The target is a LuxR-family two-component transcriptional regulator from Betaproteobacteria.

Target sequence: MDDFTIRVILADDHPAVVAGLLHTLKKYPTLDVVDTVGNSTELLAALGKQPCDVLVSDYSMPGGDYGDGITLFSFLRRRYPALRIVILTMIDNPGVIRSILKLDIQCILSKADTTDHLLAAIHGAYANGRYFSPAISKIVWQLDIESSTSSSRTLTKRESEVIRLFVSGLSVNEIAAQLKRSKQTISAQKTSAMRKLGVATDTDLIKYSIGAALAQEPDSEDRNNGPDDTKPEAS

Starting nanobody, numbered sequentially along the chain: EVQLVESGGGLVQTGDSLRLSCAASGSTGSFDESAWFRQAPGKQRELVARVAGGDFTDYADFAKVRFTISRDTAKQTVYLQMSSLRPEDTAVYYCAVSLGTRSYWGQGTQVTVSS

This is the structural model for those sequences.
Amino acid sequence: MDDFTIRVILADDHPAVVAGLLHTLKKYPTLDVVDTVGNSTELLAALGKQPCDVLVSDYSMPGGDYGDGITLFSFLRRRYPALRIVILTMIDNPGVIRSILKLDIQCILSKADTTDHLLAAIHGAYANGRYFSPAISKIVWQLDIESSTSSSRTLTKRESEVIRLFVSGLSVNEIAAQLKRSKQTISAQKTSAMRKLGVATDTDLIKYSIGAALAQEPDSEDRNNGPDDTKPEAS
Amino acid sequence: EVQLVESGGGLVQTGDSLRLSCAASGSTGSFDESAWFRQAPGKQRELVARVAGGDFTDYADFAKVRFTISRDTAKQTVYLQMSSLRPEDTAVYYCAVSLGTRSYWGQGTQVTVSS
């Protein structure tokens, strides 16, 4: 008997996207869409009431009790380690894609690419393989090319300091005053750090920082240096 | 460790064809993705073509009509058939493959297209 099916949950907060995905997946008798959900609350309920082999989910799906983005997917990887995940998203920020890859989610589709890739991605995820649609593959290869020059991706001490103060609630002006730097310098350091961390907005930066704290032990790297990084050079 | 060796480059005339080959050693399985990139002097490395799971292929706009990527899993080899070559195609061509979480790059082969 070879009536094998892969049980799939679809998660997206846009009903037209869910309807389009259902239409696409109905063509494949090897796939069984067992539920569709619009937020993290509904997702966790669906995972609790029935088996699921592969989750196909948008990355941004607000309005649920378990959040979205890196916060949700970090939680899913820990709580449901056997769950296979395909991310289907409009997000094309390379740092965000890097963060997804660090969670060992290796199947990512851009909503800008054709839905023809969805079957291959679901099979790839089910087999613990990898699959990237064309737009995502370009980003992943570019990240790999850049990593051969990679010292630029680690936060500097000053960048880390700015991020800690910003997340603790200080404005750019207050950070500038406290660190004795111009507002322009602090803004540039924050922007550089956000790019390195793969976040695009202040809200996502705060979400990222909370998610990282919940996922790991307290960050011991925030030990103060004492000396200013602009110290005079020996000449 | 996976190692990739490109071959088939050289000096050719405008309008000629070339077939590039990329032989992999140190692995016996199928790669998740195989790709060709190129880098002209003073330019960034850019995708030429890729082949992924389900045998999906994708090409840069300049390559869509003139180039074809293929792979032979039994030989652990990826090919790029290039037709109607132009001086603008002059570059070092790099093979790349992915397996699991790792990516591997070849050393590159020079293609030079004279007028």

All structures and effects on binding described here are computed predictions, not measurements.

## Valine at position 35

The first mutant has valine in place of Ala35, a CDR1 residue that only grazes the target's Trp141. Its predicted binding is stronger than that of the starting design, and it becomes the template for further replacements. Valine packs against the tryptophan, probably filling space that alanine leaves empty, and the binder's Glu33 gains a salt bridge to the target's Arg130.

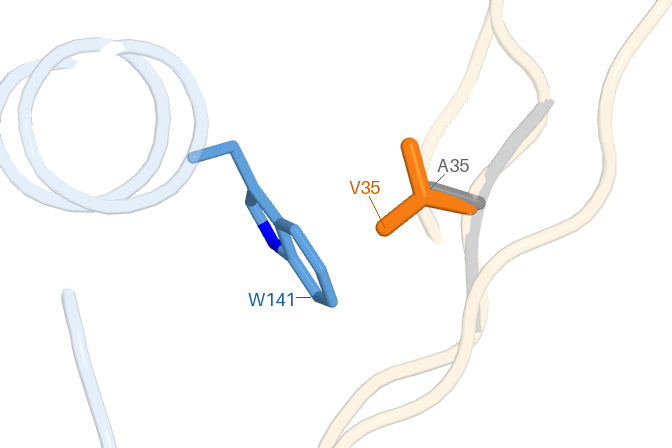
Valine in place of Ala35 beside Trp141, with the old side chain gray, the new one orange and target residues blue. Here and below, any dashes link polar atoms that lie close in one sampled model; the discussion ignores those that don't recur across predictions.

## Positions 32, 50 and 52

This mutant has glycine in place of Asp32 and methionines in place of Arg50 and Ala52. On the target, Asp32 rests against Arg130, Arg50 hydrogen-bonds to the Phe132 backbone, and Ala52 brushes Tyr131. Together the replacements are expected to lower affinity, so the template stays. Gly32 makes no lasting contact, and the methionines lie against the target's Ser137, Lys138 and Pro134 without preserving the backbone bond. That loss may matter, but the individual effects cannot be separated.

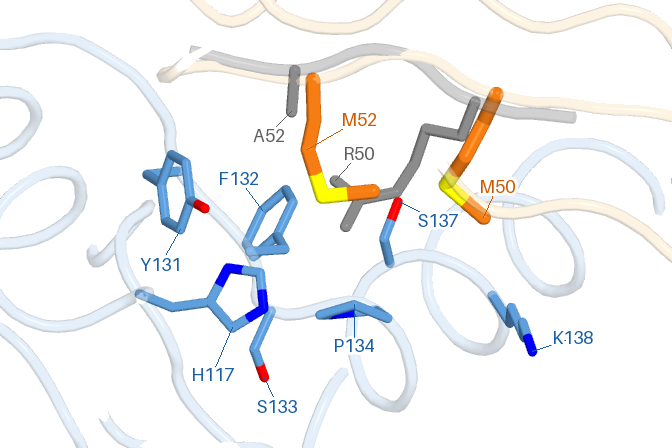
Methionines in place of Arg50 and Ala52, with target residues including Tyr131, Phe132, Pro134 and Lys138.

## Tyrosine at position 33

Here tyrosine stands in place of Glu33, which pairs with the target's Arg130 and hydrogen-bonds to its Ser137 and Trp141. The model expects binding to fall sharply, and the mutant is discarded. No reliable bound arrangement emerges, plausibly because a bulky, neutral ring cannot reproduce the carboxylate's polar network.

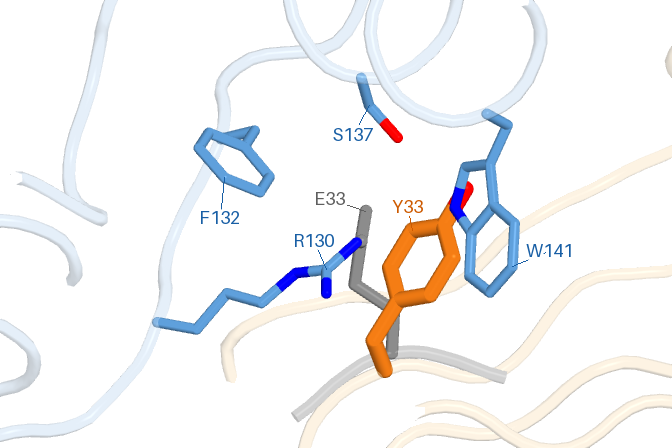
Tyrosine in place of Glu33, overlaid on the template's pose near target Arg130, Ser137 and Trp141.

## Asparagine at position 103

In CDR3, asparagine is put in place of Ser103, which touches the target's Trp141 and hydrogen-bonds to its Asp144. Of the two designs, the better predicted binder is the mutant, which becomes the template. Asparagine keeps both interactions and adds a hydrogen bond to the target's Arg130. Its amide, both donor and acceptor, seems suited to bridging an acidic and a basic side chain.

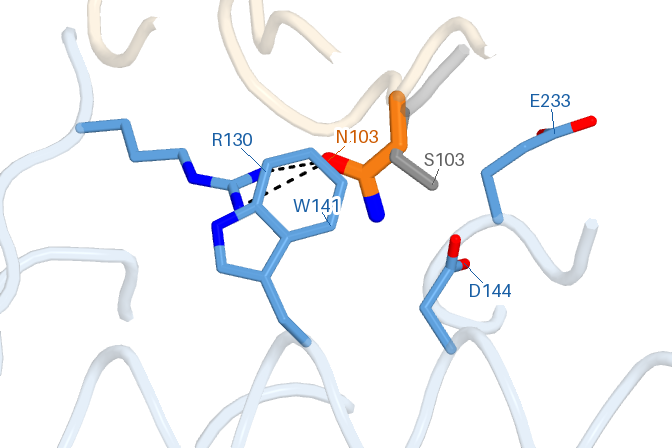
Asparagine in place of Ser103, with target residues including Arg130, Trp141 and Asp144.

## Arginine at position 98

This mutant carries arginine in place of Ser98, a CDR3 residue lying against the target's Arg130 and Trp141. Predicted engagement of the target wanes greatly, and the template stands. The nanobody shifts, and its Glu33 salt bridge and Phe37 contact with the target's Trp141 disappear. A long cation probably crowds this site and repels the target's Arg130.

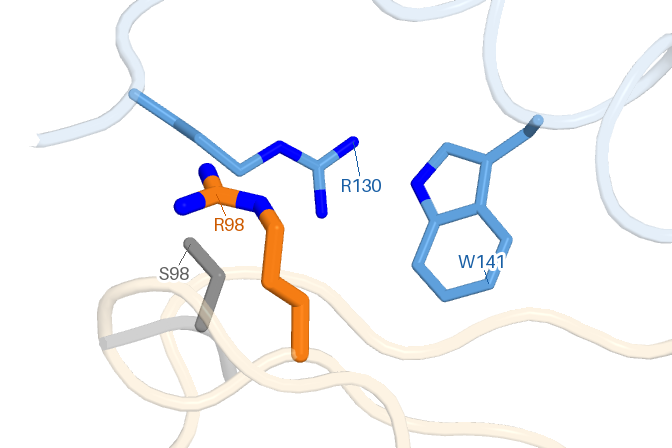
Arginine in place of Ser98, near target Arg130 and Trp141.

## Positions 54, 100 and 101

The replacements are leucine in place of Gly54, arginine in place of Gly100 and serine in place of Thr101. Gly54 has no stable partner, Gly100 bonds through its backbone to the target's Arg130, and Thr101 touches the target's Gln106. The calculations suggest better binding, and all three enter the template.

Leu54 finds a nonpolar patch at the target's Leu119 and Ala120, while Ser101 makes only glancing contact. Arg100 keeps the backbone bond, forms a salt bridge with the target's Asp104, and hydrogen-bonds to the backbones of Asp104, Asn128 and Gly129. These loops appear to suit a guanidinium group despite the target's nearby Arg77, although this mutant alone cannot apportion the credit.

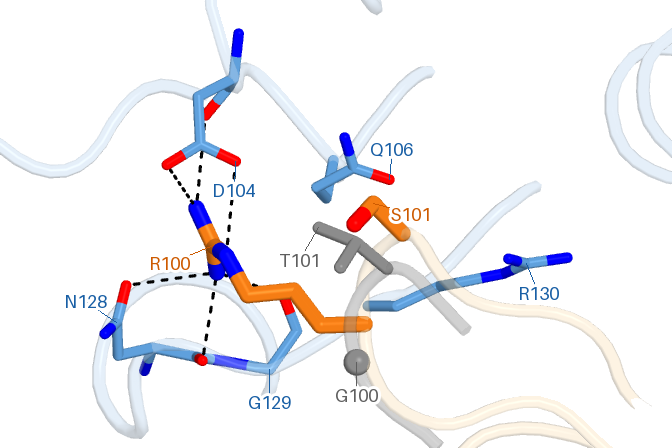
Arginine in place of Gly100 and serine in place of Thr101, near target Asp104, Gln106, Asn128, Gly129 and Arg130.

## Leucine at position 56

With leucine in place of Phe56, CDR2 gives up a ring that lies on the target's Asp116, His117 and Ala120. Predicted binding is about as strong as in the template, which is retained. Leucine touches only His117, so the ring's wider coverage appears dispensable.

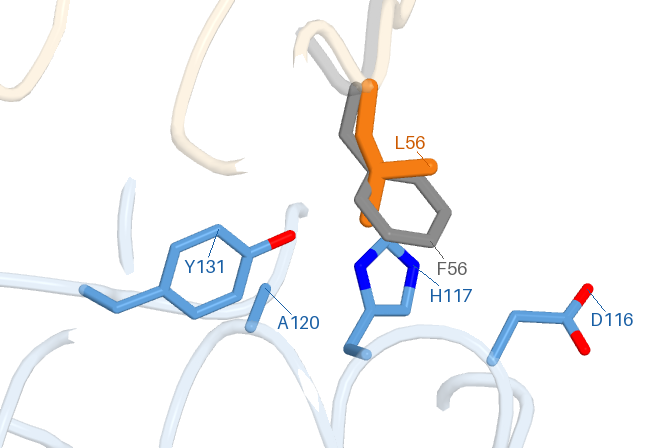
Leucine in place of Phe56, near target Asp116, His117 and Ala120.

## Glycine at position 100

Glycine in place of Arg100 removes the side chain that reaches the target's Asp104, Asn128 and Gly129. This reversal is expected to lower affinity, so arginine stays. Only the backbone bond to the target's Arg130 survives at this position. Because the binder's Leu54 and Ser101 are unchanged, the comparison shows that the arginine makes its own contribution, probably through its salt bridge and hydrogen bonds.

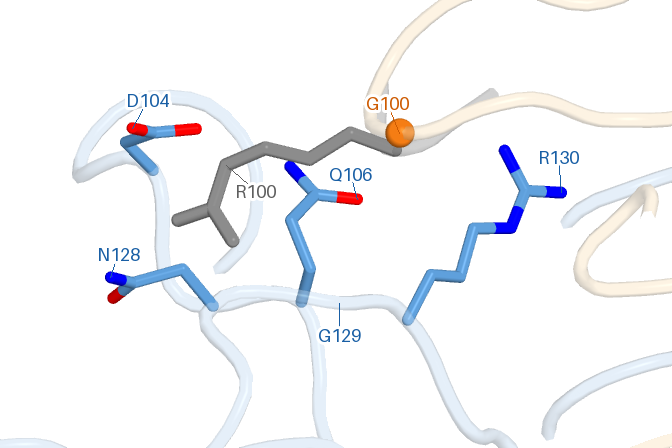
Glycine in place of Arg100, near target Asp104, Asn128, Gly129 and Arg130.

## Phenylalanine at position 50

This mutant has phenylalanine in place of Arg50, which bonds to the target's Phe132 backbone and rests on its Ser137. The model expects binding to fall steeply, and the replacement is dropped. The ring packs against the target's Ser137, Lys138 and Trp141, but the nanobody moves and loses its Glu33 salt bridge. The missing backbone bond may have held CDR2 in register.

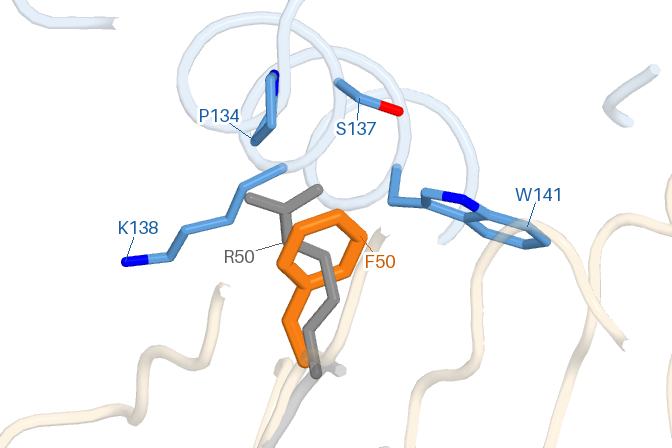
Phenylalanine in place of Arg50, with the template overlaid on the new pose near target Pro134, Ser137, Lys138 and Trp141.

## Leucine at position 97

Next comes leucine in place of Val97, a CDR3 residue that scarcely meets the target's Trp141. Neither design is clearly the better predicted binder, and the template is kept. Leucine's contact is equally faint, suggesting a position peripheral to the interface.

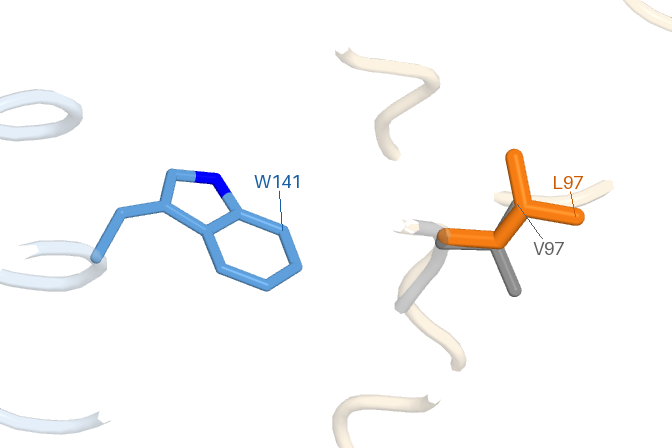
Leucine in place of Val97, near target Trp141.

## Leucine at position 50

Leucine in place of Arg50 puts an aliphatic group where the template meets the target's Phe132 backbone and Ser137. Predicted engagement weakens greatly, and Arg50 remains. The nanobody again shifts, leaving leucine against the target's Lys138. As with phenylalanine, nonpolar packing seems a poor substitute for the hydrogen bond.

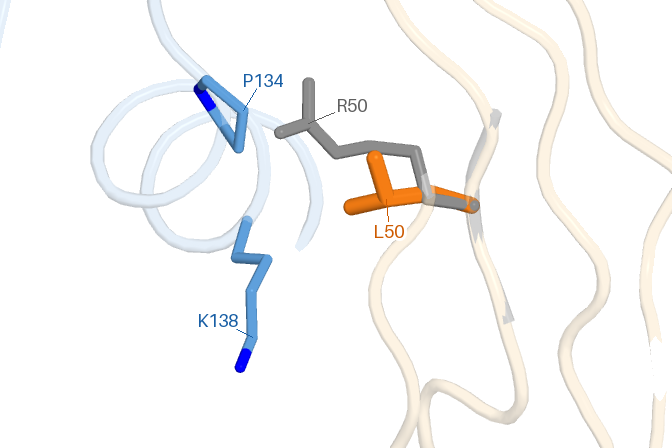
Leucine in place of Arg50, with the template overlaid on the new pose near target Pro134 and Lys138.

## Phenylalanine at position 54

This mutant has phenylalanine in place of Leu54, which covers the target's Leu119 and Ala120. The calculations suggest essentially unchanged binding, so leucine is retained. The ring also reaches the target's His123, but the binder's Asp32 and Ala52 each lose some packing, perhaps offsetting the addition.

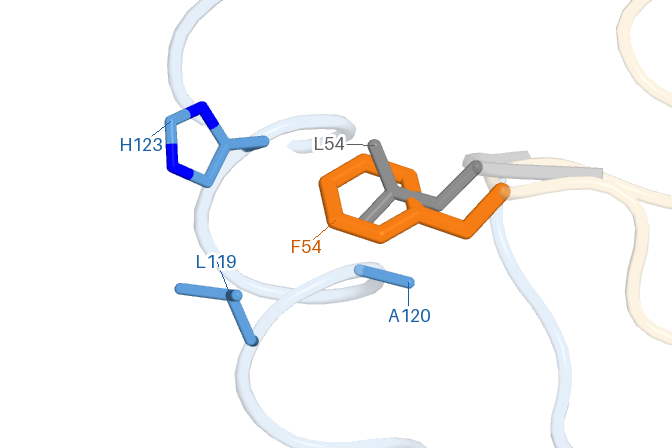
Phenylalanine in place of Leu54, near target Leu119, Ala120 and His123.

## Tyrosine at position 103

Tyrosine is introduced in place of Asn103, the link between the target's Arg130 and Asp144. The modelled association is weaker than in the template, which stays. Tyrosine still hydrogen-bonds to Arg130 and adds packing against the target's Val140, but the hydrogen bond to Asp144 and the binder's Glu33 salt bridge are lost. The ring may be too large for this polar network.

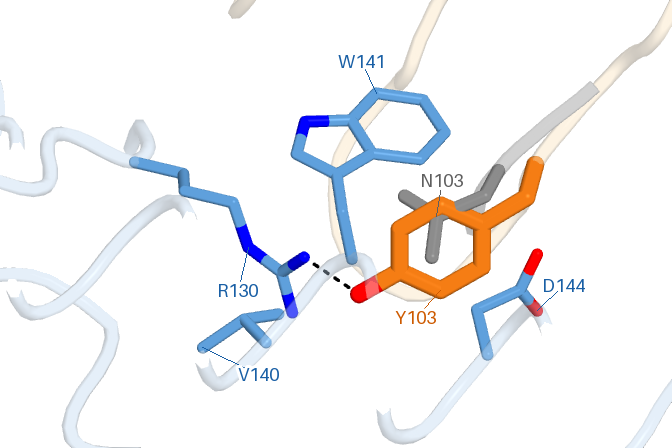
Tyrosine in place of Asn103, near target Arg130, Val140, Trp141 and Asp144.

## Methionine at position 52

Methionine in place of Ala52, which packs against the target's Tyr131, is now tested alone. It is expected to reduce affinity and is not carried forward. Methionine touches the same tyrosine, and the binder's Arg50 even gains a hydrogen bond to the target's Ser137, so the contacts do not explain the decline.

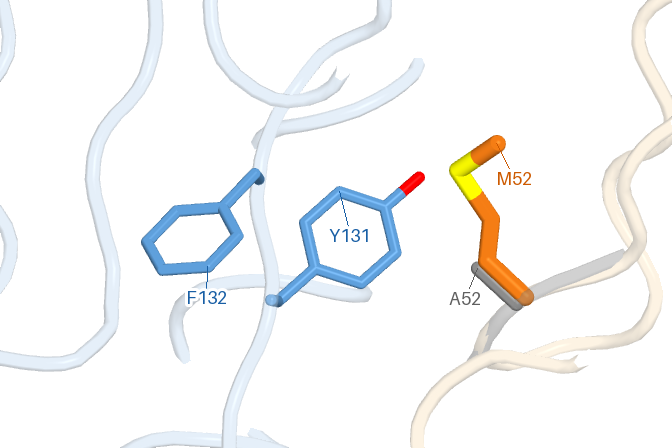
Methionine in place of Ala52, near target Tyr131 and Phe132.

## Positions 96, 100 and 101

This mutant combines valine in place of Ala96, isoleucine in place of Arg100 and proline in place of Ser101. On the target, these residues respectively touch Trp141, bond to the Asp104 and Asn128 loops, and skim Gln106 and Arg130. The model expects binding to drop substantially, and the template is unchanged. Val96 still meets the tryptophan, but Ile100 offers only packing, Pro101 makes no steady contact, and the binder's Glu33 loses its salt bridge. Removing arginine probably contributes, as it did with glycine, though the other replacements may also do harm.

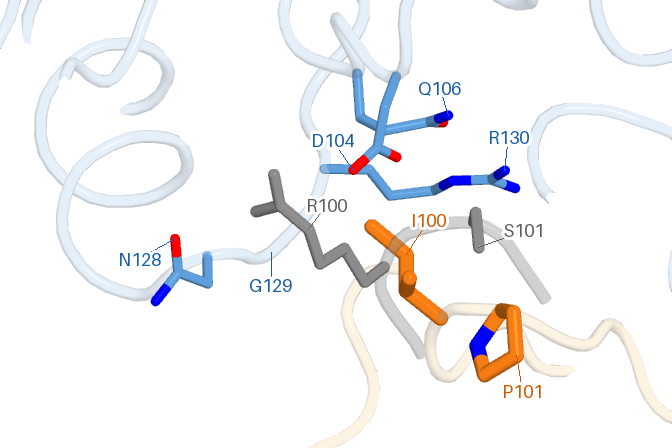
Isoleucine in place of Arg100 and proline in place of Ser101, near target Asp104, Gln106, Asn128, Gly129 and Arg130.

## Positions 33, 58 and 97

Here the binder has threonine in place of Glu33, tyrosine in place of Asp58 and leucine in place of Val97. On the target, Glu33 bonds to Arg130, Ser137 and Trp141, Asp58 rests on Pro134, and Val97 grazes Trp141. The template is by far the better predicted binder and is kept. The mutant yields no dependable complex. Since Leu97 alone is neutral and tyrosine at position 33 was similarly disruptive, losing the glutamate is the likeliest cause, but Tyr58 is untested alone.

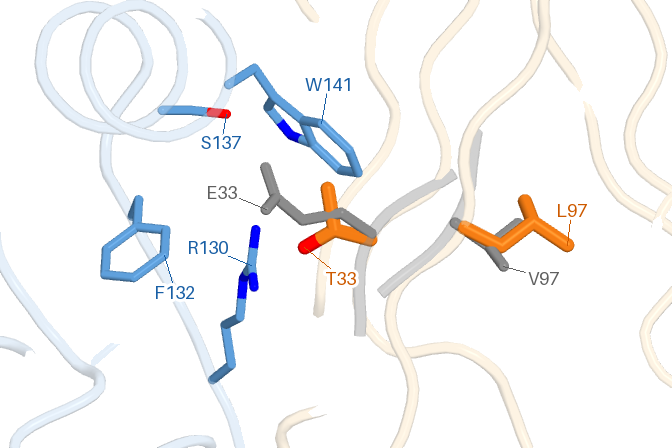
Threonine in place of Glu33 and leucine in place of Val97, overlaid on the template's pose near target Arg130, Ser137 and Trp141.

## Positions 50, 53 and 97

The replacements are asparagine in place of Arg50, glutamine in place of Gly53 and leucine in place of Val97. Arg50 bonds to the target's Phe132 backbone, Gly53 lightly touches its Ala120 and Tyr131, and Val97 brushes its Trp141. Predicted engagement wanes, and the template stands. Asn50 and Gln53 hydrogen-bond to the target's Ser137 and Arg130 backbone respectively, while Leu97 remains peripheral. The Phe132 bond is absent, as in every position 50 mutant, which suggests that arginine's reach matters, although Gln53 may share responsibility.

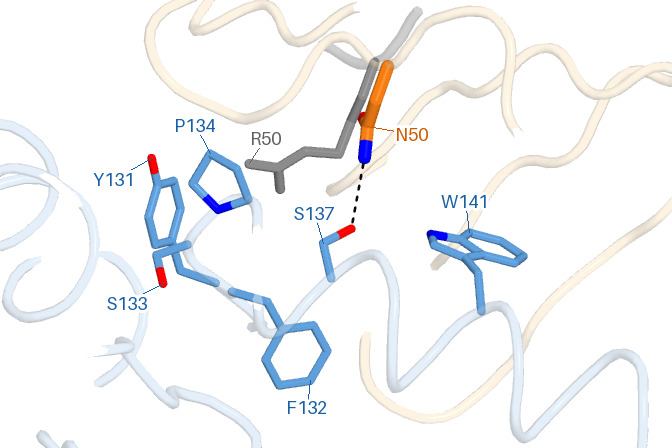
Asparagine in place of Arg50, with target residues including Phe132, Pro134 and Ser137.

## What the predictions favor

The best design carries Val35, Leu54, Arg100, Ser101 and Asn103. Its complex is confidently modelled, and it is predicted to bind far better than the starting nanobody.

Final sequence: EVQLVESGGGLVQTGDSLRLSCAASGSTGSFDESVWFRQAPGKQRELVARVAGLDFTDYADFAKVRFTISRDTAKQTVYLQMSSLRPEDTAVYYCAVSLRSRNYWGQGTQVTVSS

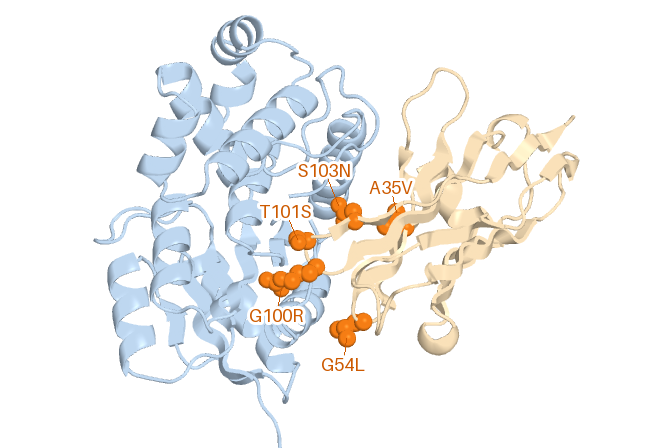
The final complex, with the target pale blue, the binder pale orange and side chains that differ from the start as orange spheres.

The predictions favor a binder that encloses the target's Trp141 with Val35, Phe37, Ala96 and Trp105, and surrounds this core with well-matched polar groups. These are a glutamate at position 33 for the target's Arg130, Ser137 and Trp141, an arginine at 50 for its Phe132 backbone, an arginine at 100 for its Asp104 and neighboring loop, and a compact amide at 103 between its Arg130 and Asp144. Binder positions 54 and 56 accept either leucine or phenylalanine, and position 97 either valine or leucine.

The models disfavor long side chains in place of the binder's Ala52 and Ser98, particularly a positive charge beside the target's Arg130. Above all, they disfavor trading the salt bridges and hydrogen bonds at positions 33, 50, 100 and 103 for nonpolar bulk.